# Shaping an antibody Fv against a Parvimonas hydrolase

The surface this antibody Fv covers belongs to a haloacid dehalogenase-like hydrolase from Parvimonas, possibly a single domain of it. It combines lysine- and glutamate-rich helices with a strand and loops that expose hydrophobic side chains and backbone. All structures and binding effects here are computed predictions, not experimental findings.

Target sequence: MKAVLFDMDGVIIDSEMFYMKGTYDWISKRGFKGKLEDTFRLIGTNMEGTYNLLYEMLNKKYSISEIDEENRKYFLENPIDYKAILNPYVKEILIFLKEHKIKTAVCSSSPKKTIEKALKDCEILEYFDFIVSSDEVKKANQIQMSI

Starting Fv: VH: QVQLQQSGAELVKPGASVKLSCKASGYDFTVNFLYWVKQRPGQGLEWIGEILPRIDKTNFNEKFKSKATLTVDKSSSTAYMQLSSLTSEDSAVYYCTRMNRSAYWGQGTLVTVSA VL: DIQMTQSPASLSVSVGETVTITCRASENIYIFLAWYQQKQGKSPQLLVYAAVLLADGVPSRFSGSGSGTQYSLKINSLQSEDFGSYYCQHFDSDSLTFGGGTKLEIK

This is the structural model for those sequences.
């Protein structure tokens, strides 16, 4: 029997858009004159790449250290609301899979407790048979290879 | 807090029927399969069958297909298993359980079939 | 149907020893295997799911491993509360099968 593996970030919740909108919000207050769509350049970058792009987007006015501090402060003050960014039809799809006895797993680079909180806030935690998290990297790889 | 509360012990005669109940709380009863498991004294665990309350979908271990009937009452979040034509082989503890990554088991119902 | 052959049927060991219980499936069952512990007079409790993932609250001395048709539950540094019966369990869309069980007793 096969299983369906859901990527939490992007498929279940629109976390990328949340972070892009938040990033656009704080850099606009710091002099950025571009559009929200200009922040899409950050998608798929690592932390270093993200901060280098922000440095350029802010016309090199702030150091990498200052950008890091402002970014961390912003998202501490504006924490993610998982229920508000739940993608449409996710619950309906999970119910359909349950009715057809198809196993479901969720994967994320986030720690297991973070994944569980996100799914609990979205009221879909109980639909998942497996959670594939960063906390147990070797076990997570075995699960992904078996699905 | 997830709970599965099962009905009390039954002492019944051969040839009779018995209806066991399992009341669920603390989770969405309608969208989760509920499983029934048999355990004879000193023996292992044996799957009887399952039911998905939302659509009344049942699947059975072939051994129990003519022995057990599974139903639900969605309004009270209660599952039922009726065992028919009881024999001494039906004397066992019967569990209801929700099996997933956080499995929850009822406390079990002892059924004793005695002449 | 898939058959699960669990071994050994019983095992007599001392506290502090390391124990391995095995379960062999009649065909490839991928990660669709769980391990349960049942103490005398109690309901079974989940130890491991997806072959390798510990259930919440289960001590790290328990571990699951295996793939294909061969699966194991390992208990490092056995504690007095670990004695009881252990069951592997496979399930898919059509069936649910328990292994025959392993009774773990004090030597």
């Amino acid at each position: 029997m096969k299983a369906v593996l859901f990527d939490m970030d992007g498929v279940i919740i629109d976390s990328e858009m949340f972070y892009m909108k938040g990033t656009y919000d704080w850099i606009s207050k710091r002099g950025f004159k571009g559009k929200l769509e200009d922040t899409f350049r950050l998608i798929g970058t690592n932390m270093e790449g993200t901060y280098n792009l922000l440095y350029e987007m802010l016309n090199k006015k702030y150091s990498i250290s200052e950008i890091d501090e402002e970014n961390r402060k912003y998202f501490l003050e504006n924490p993610i609301d998982y229920k508000a960014i739940l993608n449409p039809y996710v619950k309906e799809i999970l119910i359909f899979l349950k009715e057809h006895k198809i196993k479901t797993a969720v994967c994320s680079s986030s720690p297991k407790k973070t994944i569980e909180k996100a799914l609990k806030d979205c009221e879909i935690l109980e639909y998942f048979d497996f959670i594939v998290s960063s906390d147990e990297v070797k076990k997570a790889n075995q699960i992904q290879m078996s699905i | 807090q997830v709970q599965l509360q099962q009905s009390g012990a039954e002492l019944v005669k051969p040839g009779a029927s018995v209806k066991l109940s399992c009341k669920a709380s603390g989770y969405d009863f309608t969208v989760n399969f509920l499983y029934w498991v048999k355990q004879r004294p000193g023996q292992g665990l044996e799957w009887i069958g399952e039911i998905l309350p939302r659509i009344d979908k049942t699947n059975f271990n072939e051994k129990f297909k003519s022995k057990a009937t599974l139903t639900v009452d969605k309004s009270s979040s209660t599952a039922y298993m009726q065992l028919s034509s009881l024999t001494s082989e039906d004397s066992a503890v019967y569990y209801c359980t929700r099996m997933n990554r956080s499995a929850y088991w009822g406390q079990g119902t002892l059924v004793t079939v005695s002449a | 149907d898939i058959q699960m052959t669990q071994s050994p049927a019983s095992l007599s060991v001392s506290v502090g020893e390391t124990v391995t219980i095995t379960c062999r499936a009649s065909e490839n069952i991928y990660i669709f295997l769980a391990w349960y512990q049942q103490k005398q007079g109690k309901s079974p409790q989940l130890l491991v799911y997806a072959a390798v993932l510990l259930a919440d609250g289960v001590p790290s001395r328990f571990s699951g491993s295996g793939s294909g048709t061969q699966y194991s539950l390992k208990i490092n540094s056995l504690q007095s509360e670990d004695f009881g019966s252990y069951y592997c369990q496979h399930f898919d869309s059509d069936s649910l099968t328990f292994g025959g069980g392993t009774k773990l007793e004090i030597k």

Numbering runs sequentially along each chain rather than by an antibody scheme. Binder residues always carry VH or VL, and all others belong to the target. Initially, VH meets the stretches around E99 and E126, while VL covers F130 and I143. Each variant is compared with the parent, the best design so far.

## 1. VH R54K and VL S93N

Modeling suggests that with VH R54K and VL S93N, the binder loses much of its affinity. In the parent, VH R54 in CDR-H2 lies against I95 and forms a salt bridge with E99, while VL S93 in CDR-L3 hydrogen-bonds to K101 through its backbone. Lysine keeps the charge but lacks arginine's broad hydrogen-bonding head, which may matter. The variant has no reliable bound structure, however, so the cause is uncertain. The parent stays.

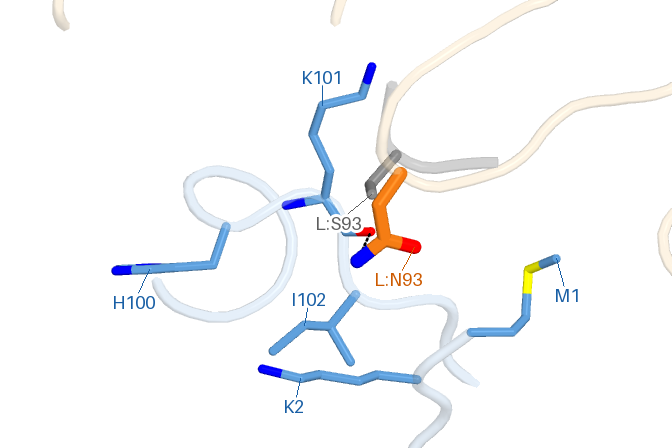
VL S93N near target M1, H100 and K101, with the old side chain gray, the new one orange and target residues blue. In every panel, a dashed line is a polar contact in that particular model; the text goes by what most predictions agree on, which may be fewer bonds.

## 2. VH F33Y and VL Y30E

Against the target, the variant with VH F33Y and VL Y30E is predicted to perform better than the parent. In CDR-H1, VH Y33 keeps a ring against K101 and adds a hydrogen bond to the K98 backbone. VL position 30, in CDR-L1, only grazes S146 before and after. The added hydroxyl is a plausible explanation, though it is not tested alone. Both substitutions carry forward.

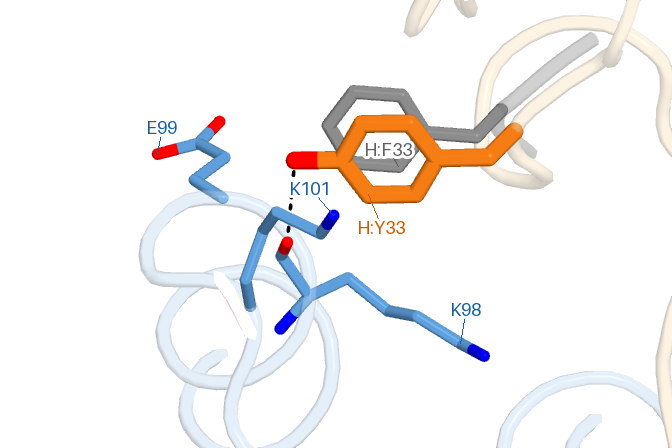
VH F33Y beside target K98, E99 and K101.

## 3. VL F32M and VL S93Y

The predicted bottom line on VL F32M with VL S93Y is poorer binding. VL M32 still rests on M1 and F130, and VL Y93 keeps the backbone bond to K101, so the contacts do not explain the loss. A flexible methionine may fit this hydrophobic patch less snugly than a ring. Neither substitution is kept.

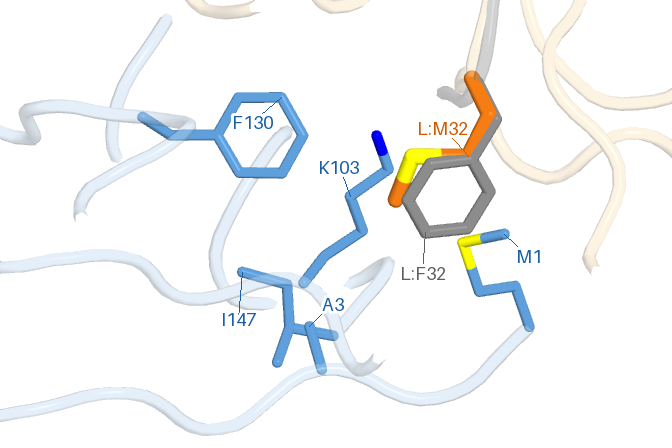
VL F32M among target M1, A3, K103, F130 and I147.

## 4. VH D28N, VH L52S and VL S93P

Weaker binding is computed for VH D28N, VH L52S and VL S93P together. VH N28 and VL P93 preserve their backbone bonds to E126 and K101, but the small VH S52 gives up leucine's packing on E99. VH I55 and VH K57 also release E99, and VH Y33 loses its bond to K98. CDR-H1 gains contacts with E126 and K98, apparently too little to offset a loosened CDR-H2. The parent stands.

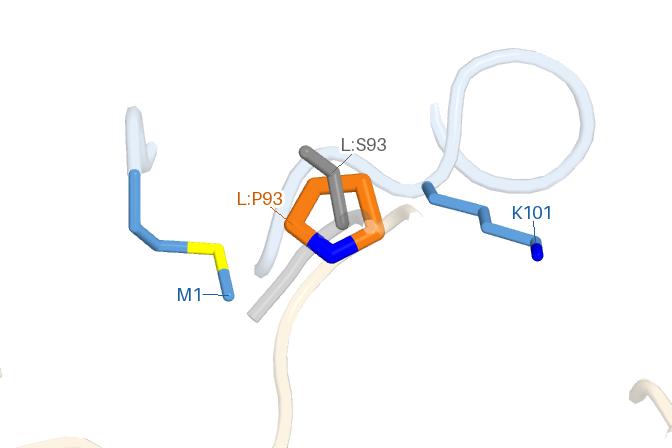
VL S93P next to target M1 and K101.

## 5. VH V31S and VL D56I

For VH V31S with VL D56I, the predicted effect on binding is strongly unfavorable. Serine shrinks the CDR-H1 side chain that sits against Y127. Isoleucine removes the CDR-L2 salt bridge to K112, although it also ends a like-charge approach to E116. Either loss could matter, and no dependable complex emerges to separate them. Both substitutions are dropped.

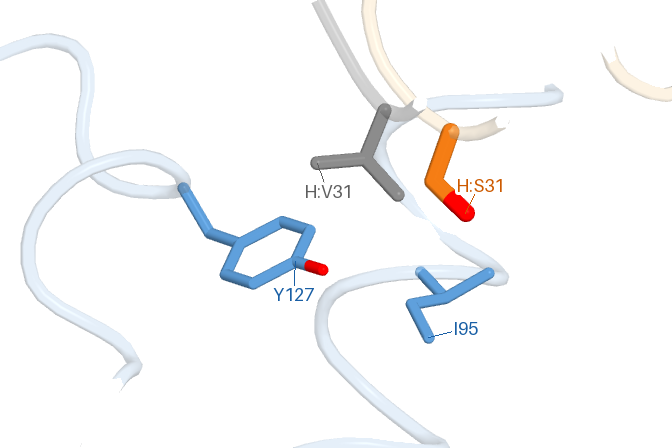
VH V31S near target I95 and Y127.

## 6. VL Y49F, VL V52Y and VL D92E

Modeling suggests a large loss of affinity with VL Y49F, VL V52Y and VL D92E. In the parent, framework residue VL Y49 lies on F130, VL V52 meets K139 through packing and a backbone bond, and VL D92 touches M1. A bulky tyrosine might crowd K139, but the variant cannot be placed on the target with confidence, so this remains a guess. The parent is unchanged.

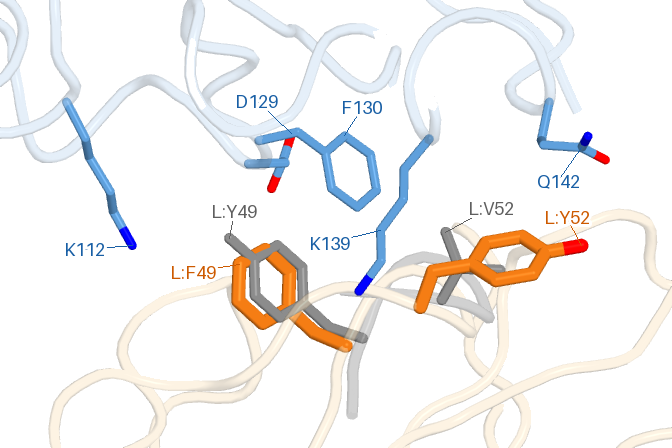
VL V52Y and VL Y49F with target K112, D129, F130, K139 and Q142.

## 7. VH E50L, VL L54T and VL D56R

The variant with VH E50L, VL L54T and VL D56R is expected to perform far worse than the parent, and its binding mode is unresolved. VL L54 has no consistent contact to lose, but the other substitutions remove two salt bridges: VH E50 to K101 and VL D56 to K112. Arginine might suit nearby E116, yet would repel K112. Lost charge pairing is a reasonable inference, and nothing carries forward.

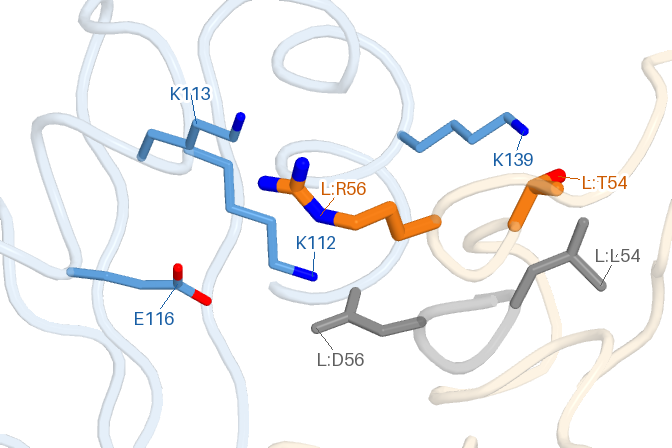
VL D56R and VL L54T near target K112, K113, E116 and K139.

## 8. VL I31F, VL F91N and VL S93A

For VL I31F, VL F91N and VL S93A, the prediction comes down to poorer binding. VL F31 trades I143 for Q142 while staying on S146, and VL N91 only brushes K103, where phenylalanine packed. VL A93 retains the backbone bond to K101. Nearby, VL F32 shifts from M1 to K2 and I147, and the bonds from VL G66 to Q142 and VH Y33 to K98 disappear. The surface seems to settle into a poorer fit, and the parent remains.

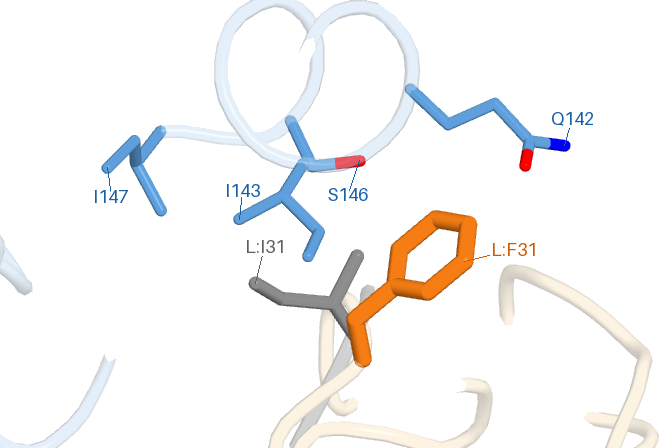
VL I31F beside target Q142, I143, S146 and I147.

## 9. VH E50Y and VH R98H

Much weaker binding is computed for VH E50Y with VH R98H, and no credible complex is found. VH R98, in CDR-H3, has only a glancing contact with E126 in this parent, whereas VH E50 pairs with K101. Tyrosine cannot supply that negative charge. This second loss of the glutamate strengthens the case for its importance without isolating it. Both substitutions are discarded.

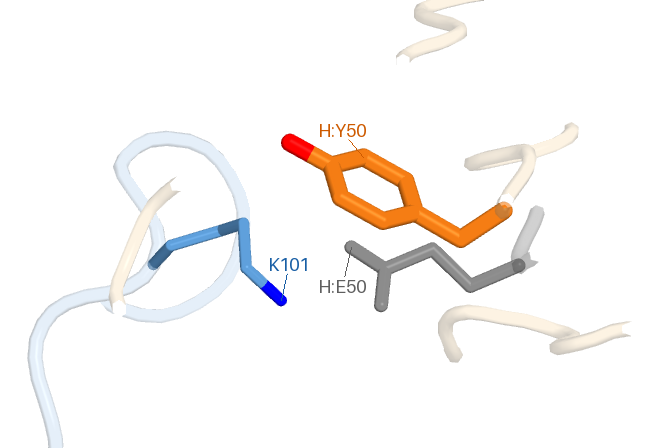
VH E50Y next to target K101.

## 10. VH R101H and VL F91D

The predicted call on VH R101H with VL F91D is favorable. VL D91 replaces packing on K103 with a salt bridge, something the neutral asparagine of variant 8 cannot offer. In CDR-H3, VH H101 gives up arginine's bond to the L125 backbone but keeps the one to F128, stays against L125 and I131, and pairs backbone to backbone with D129. Elsewhere, VH D28 gains a bond to Y127, while VL I31 leaves I143 and VL S93 loses its bond to K101. Either substitution could drive the gain, and both enter the new parent.

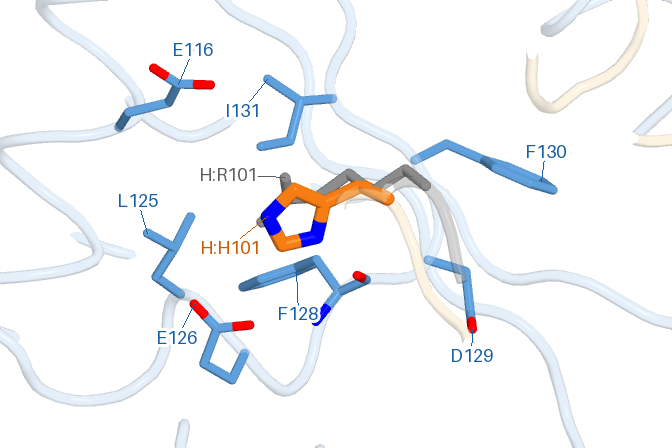
VH R101H among target L125, E126, F128, D129, F130 and I131.

## 11. VH Y27F, VH V31T and VH R98K

Modeling suggests that VH Y27F, VH V31T and VH R98K together raise affinity. VH F27 stays against E126. Threonine, branched like valine, keeps VH position 31 on I95 and Y127 while adding a hydrogen bond to Y127; the serine of variant 5 lacks that shape. VH K98 exchanges this parent's salt bridge with E126 for packing and a bond to its backbone. VH D28 also gains a salt bridge to K91, though VH R54 slips off I95. The benefit may come from a closer fit around E126 and Y127. All three carry forward.

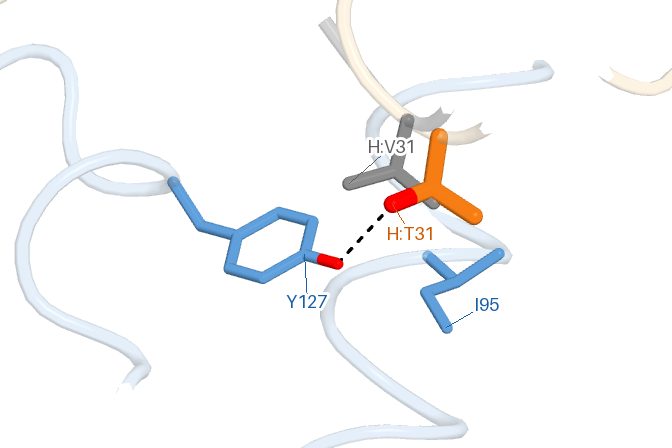
VH V31T beside target I95 and Y127.

## 12. VH E50S, VH K98R and VL D91A

With VH E50S, VH K98R and VL D91A, the variant is predicted to fall far below the parent, with no trustworthy bound arrangement. Serine and alanine remove the salt bridges to K101 and K103. Arginine replaces the lysine bonded to the E126 backbone, but earlier parents tolerate it, so the missing acids are the likelier cause. The parent is retained.

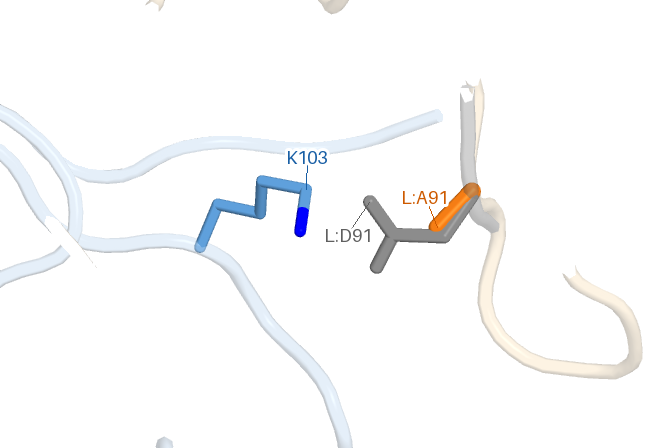
VL D91A next to target K103.

## 13. VH Y33N and VL L54G

The upshot for VH Y33N with VL L54G is essentially unaffected binding in the model. VH N33 leaves K101 and just skims K98, while VL G54 keeps a backbone bond to K112 that needs no side chain. VH K57 loses its bond to E99, and VL S93 regains one to K101. By this stage VH Y33 no longer bonds to K98, and its ring appears dispensable. The parent stays.

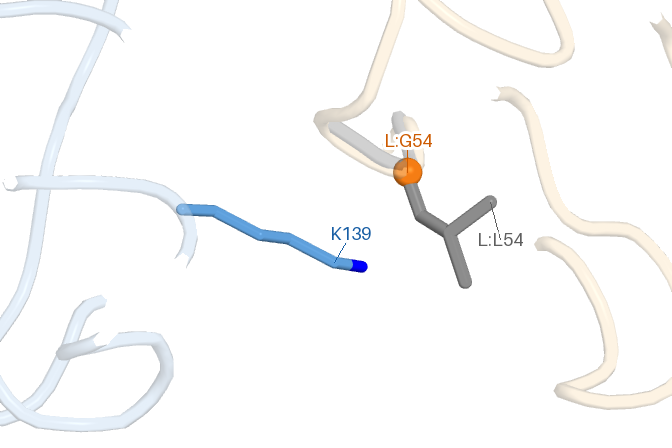
VL L54G with target K139.

## 14. VH Y33R, VH I55V and VH K57L

Roughly unaltered binding is computed for VH Y33R, VH I55V and VH K57L. VH R33 hydrogen-bonds to the K98 and E99 backbones but brings positive charge close to K101. VH V55 scarcely reaches E99, and VH L57 loses lysine's bond to that residue's backbone. VL D92 and VL S93 gain backbone bonds to K101. Gains and losses may cancel, and the parent holds.

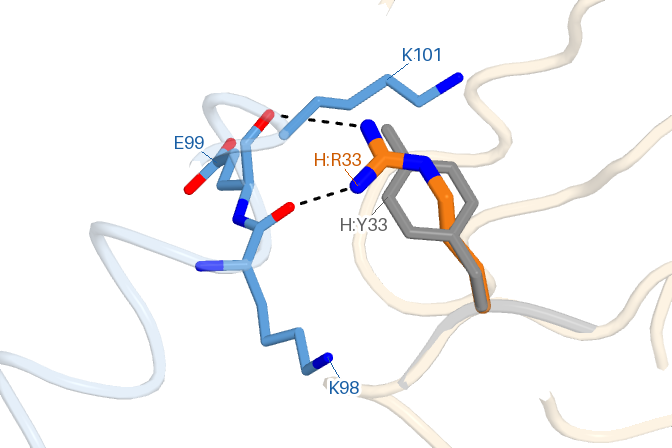
VH Y33R beside target K98, E99 and K101.

## The best design and what the target favors

Variant 11 is the best overall, predicted to bind far better than the start, with moderate confidence in its modelled interface. It carries VH Y27F, V31T, F33Y, R98K and R101H, plus VL Y30E and F91D.

Final Fv: VH: QVQLQQSGAELVKPGASVKLSCKASGFDFTTNYLYWVKQRPGQGLEWIGEILPRIDKTNFNEKFKSKATLTVDKSSSTAYMQLSSLTSEDSAVYYCTKMNHSAYWGQGTLVTVSA VL: DIQMTQSPASLSVSVGETVTITCRASENIEIFLAWYQQKQGKSPQLLVYAAVLLADGVPSRFSGSGSGTQYSLKINSLQSEDFGSYYCQHDDSDSLTFGGGTKLEIK

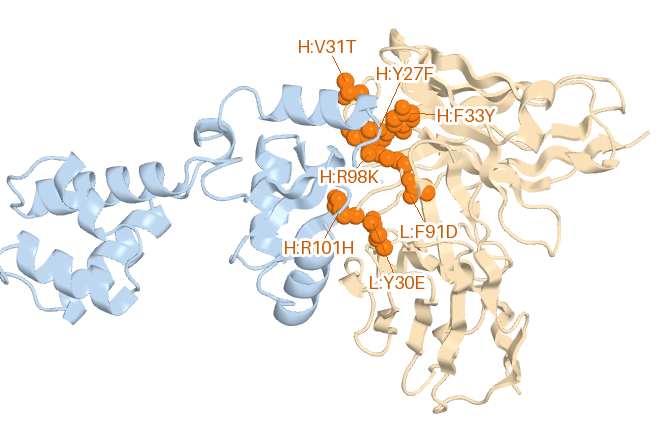
The whole final complex, with the target pale blue, the binder pale orange and side chains that differ from the start as orange spheres.

The predictions favor acids facing the target's lysines: VH E50 at K101, VL D91 at K103 and VL D56 at K112. Around the stretch from L125 to I131, they favor compact packing combined with hydrogen bonding, supplied by VH T31, VH K98 and VH H101. Hydrophobic cover of F130 and I143 comes from VL I31, VL F32, VL Y49, VL V52 and VL L53, while VH L52 and VH R54 hold E99.

VH positions 33, 55 and 57 and VL position 54 look more tolerant. The changes to avoid are removing the acid at VH 50 or VL 56, whose every replacement accompanies a large predicted loss, and, less certainly, shrinking VH L52 or enlarging VL I31 and VL V52. Because every variant combines substitutions, these preferences remain inferences.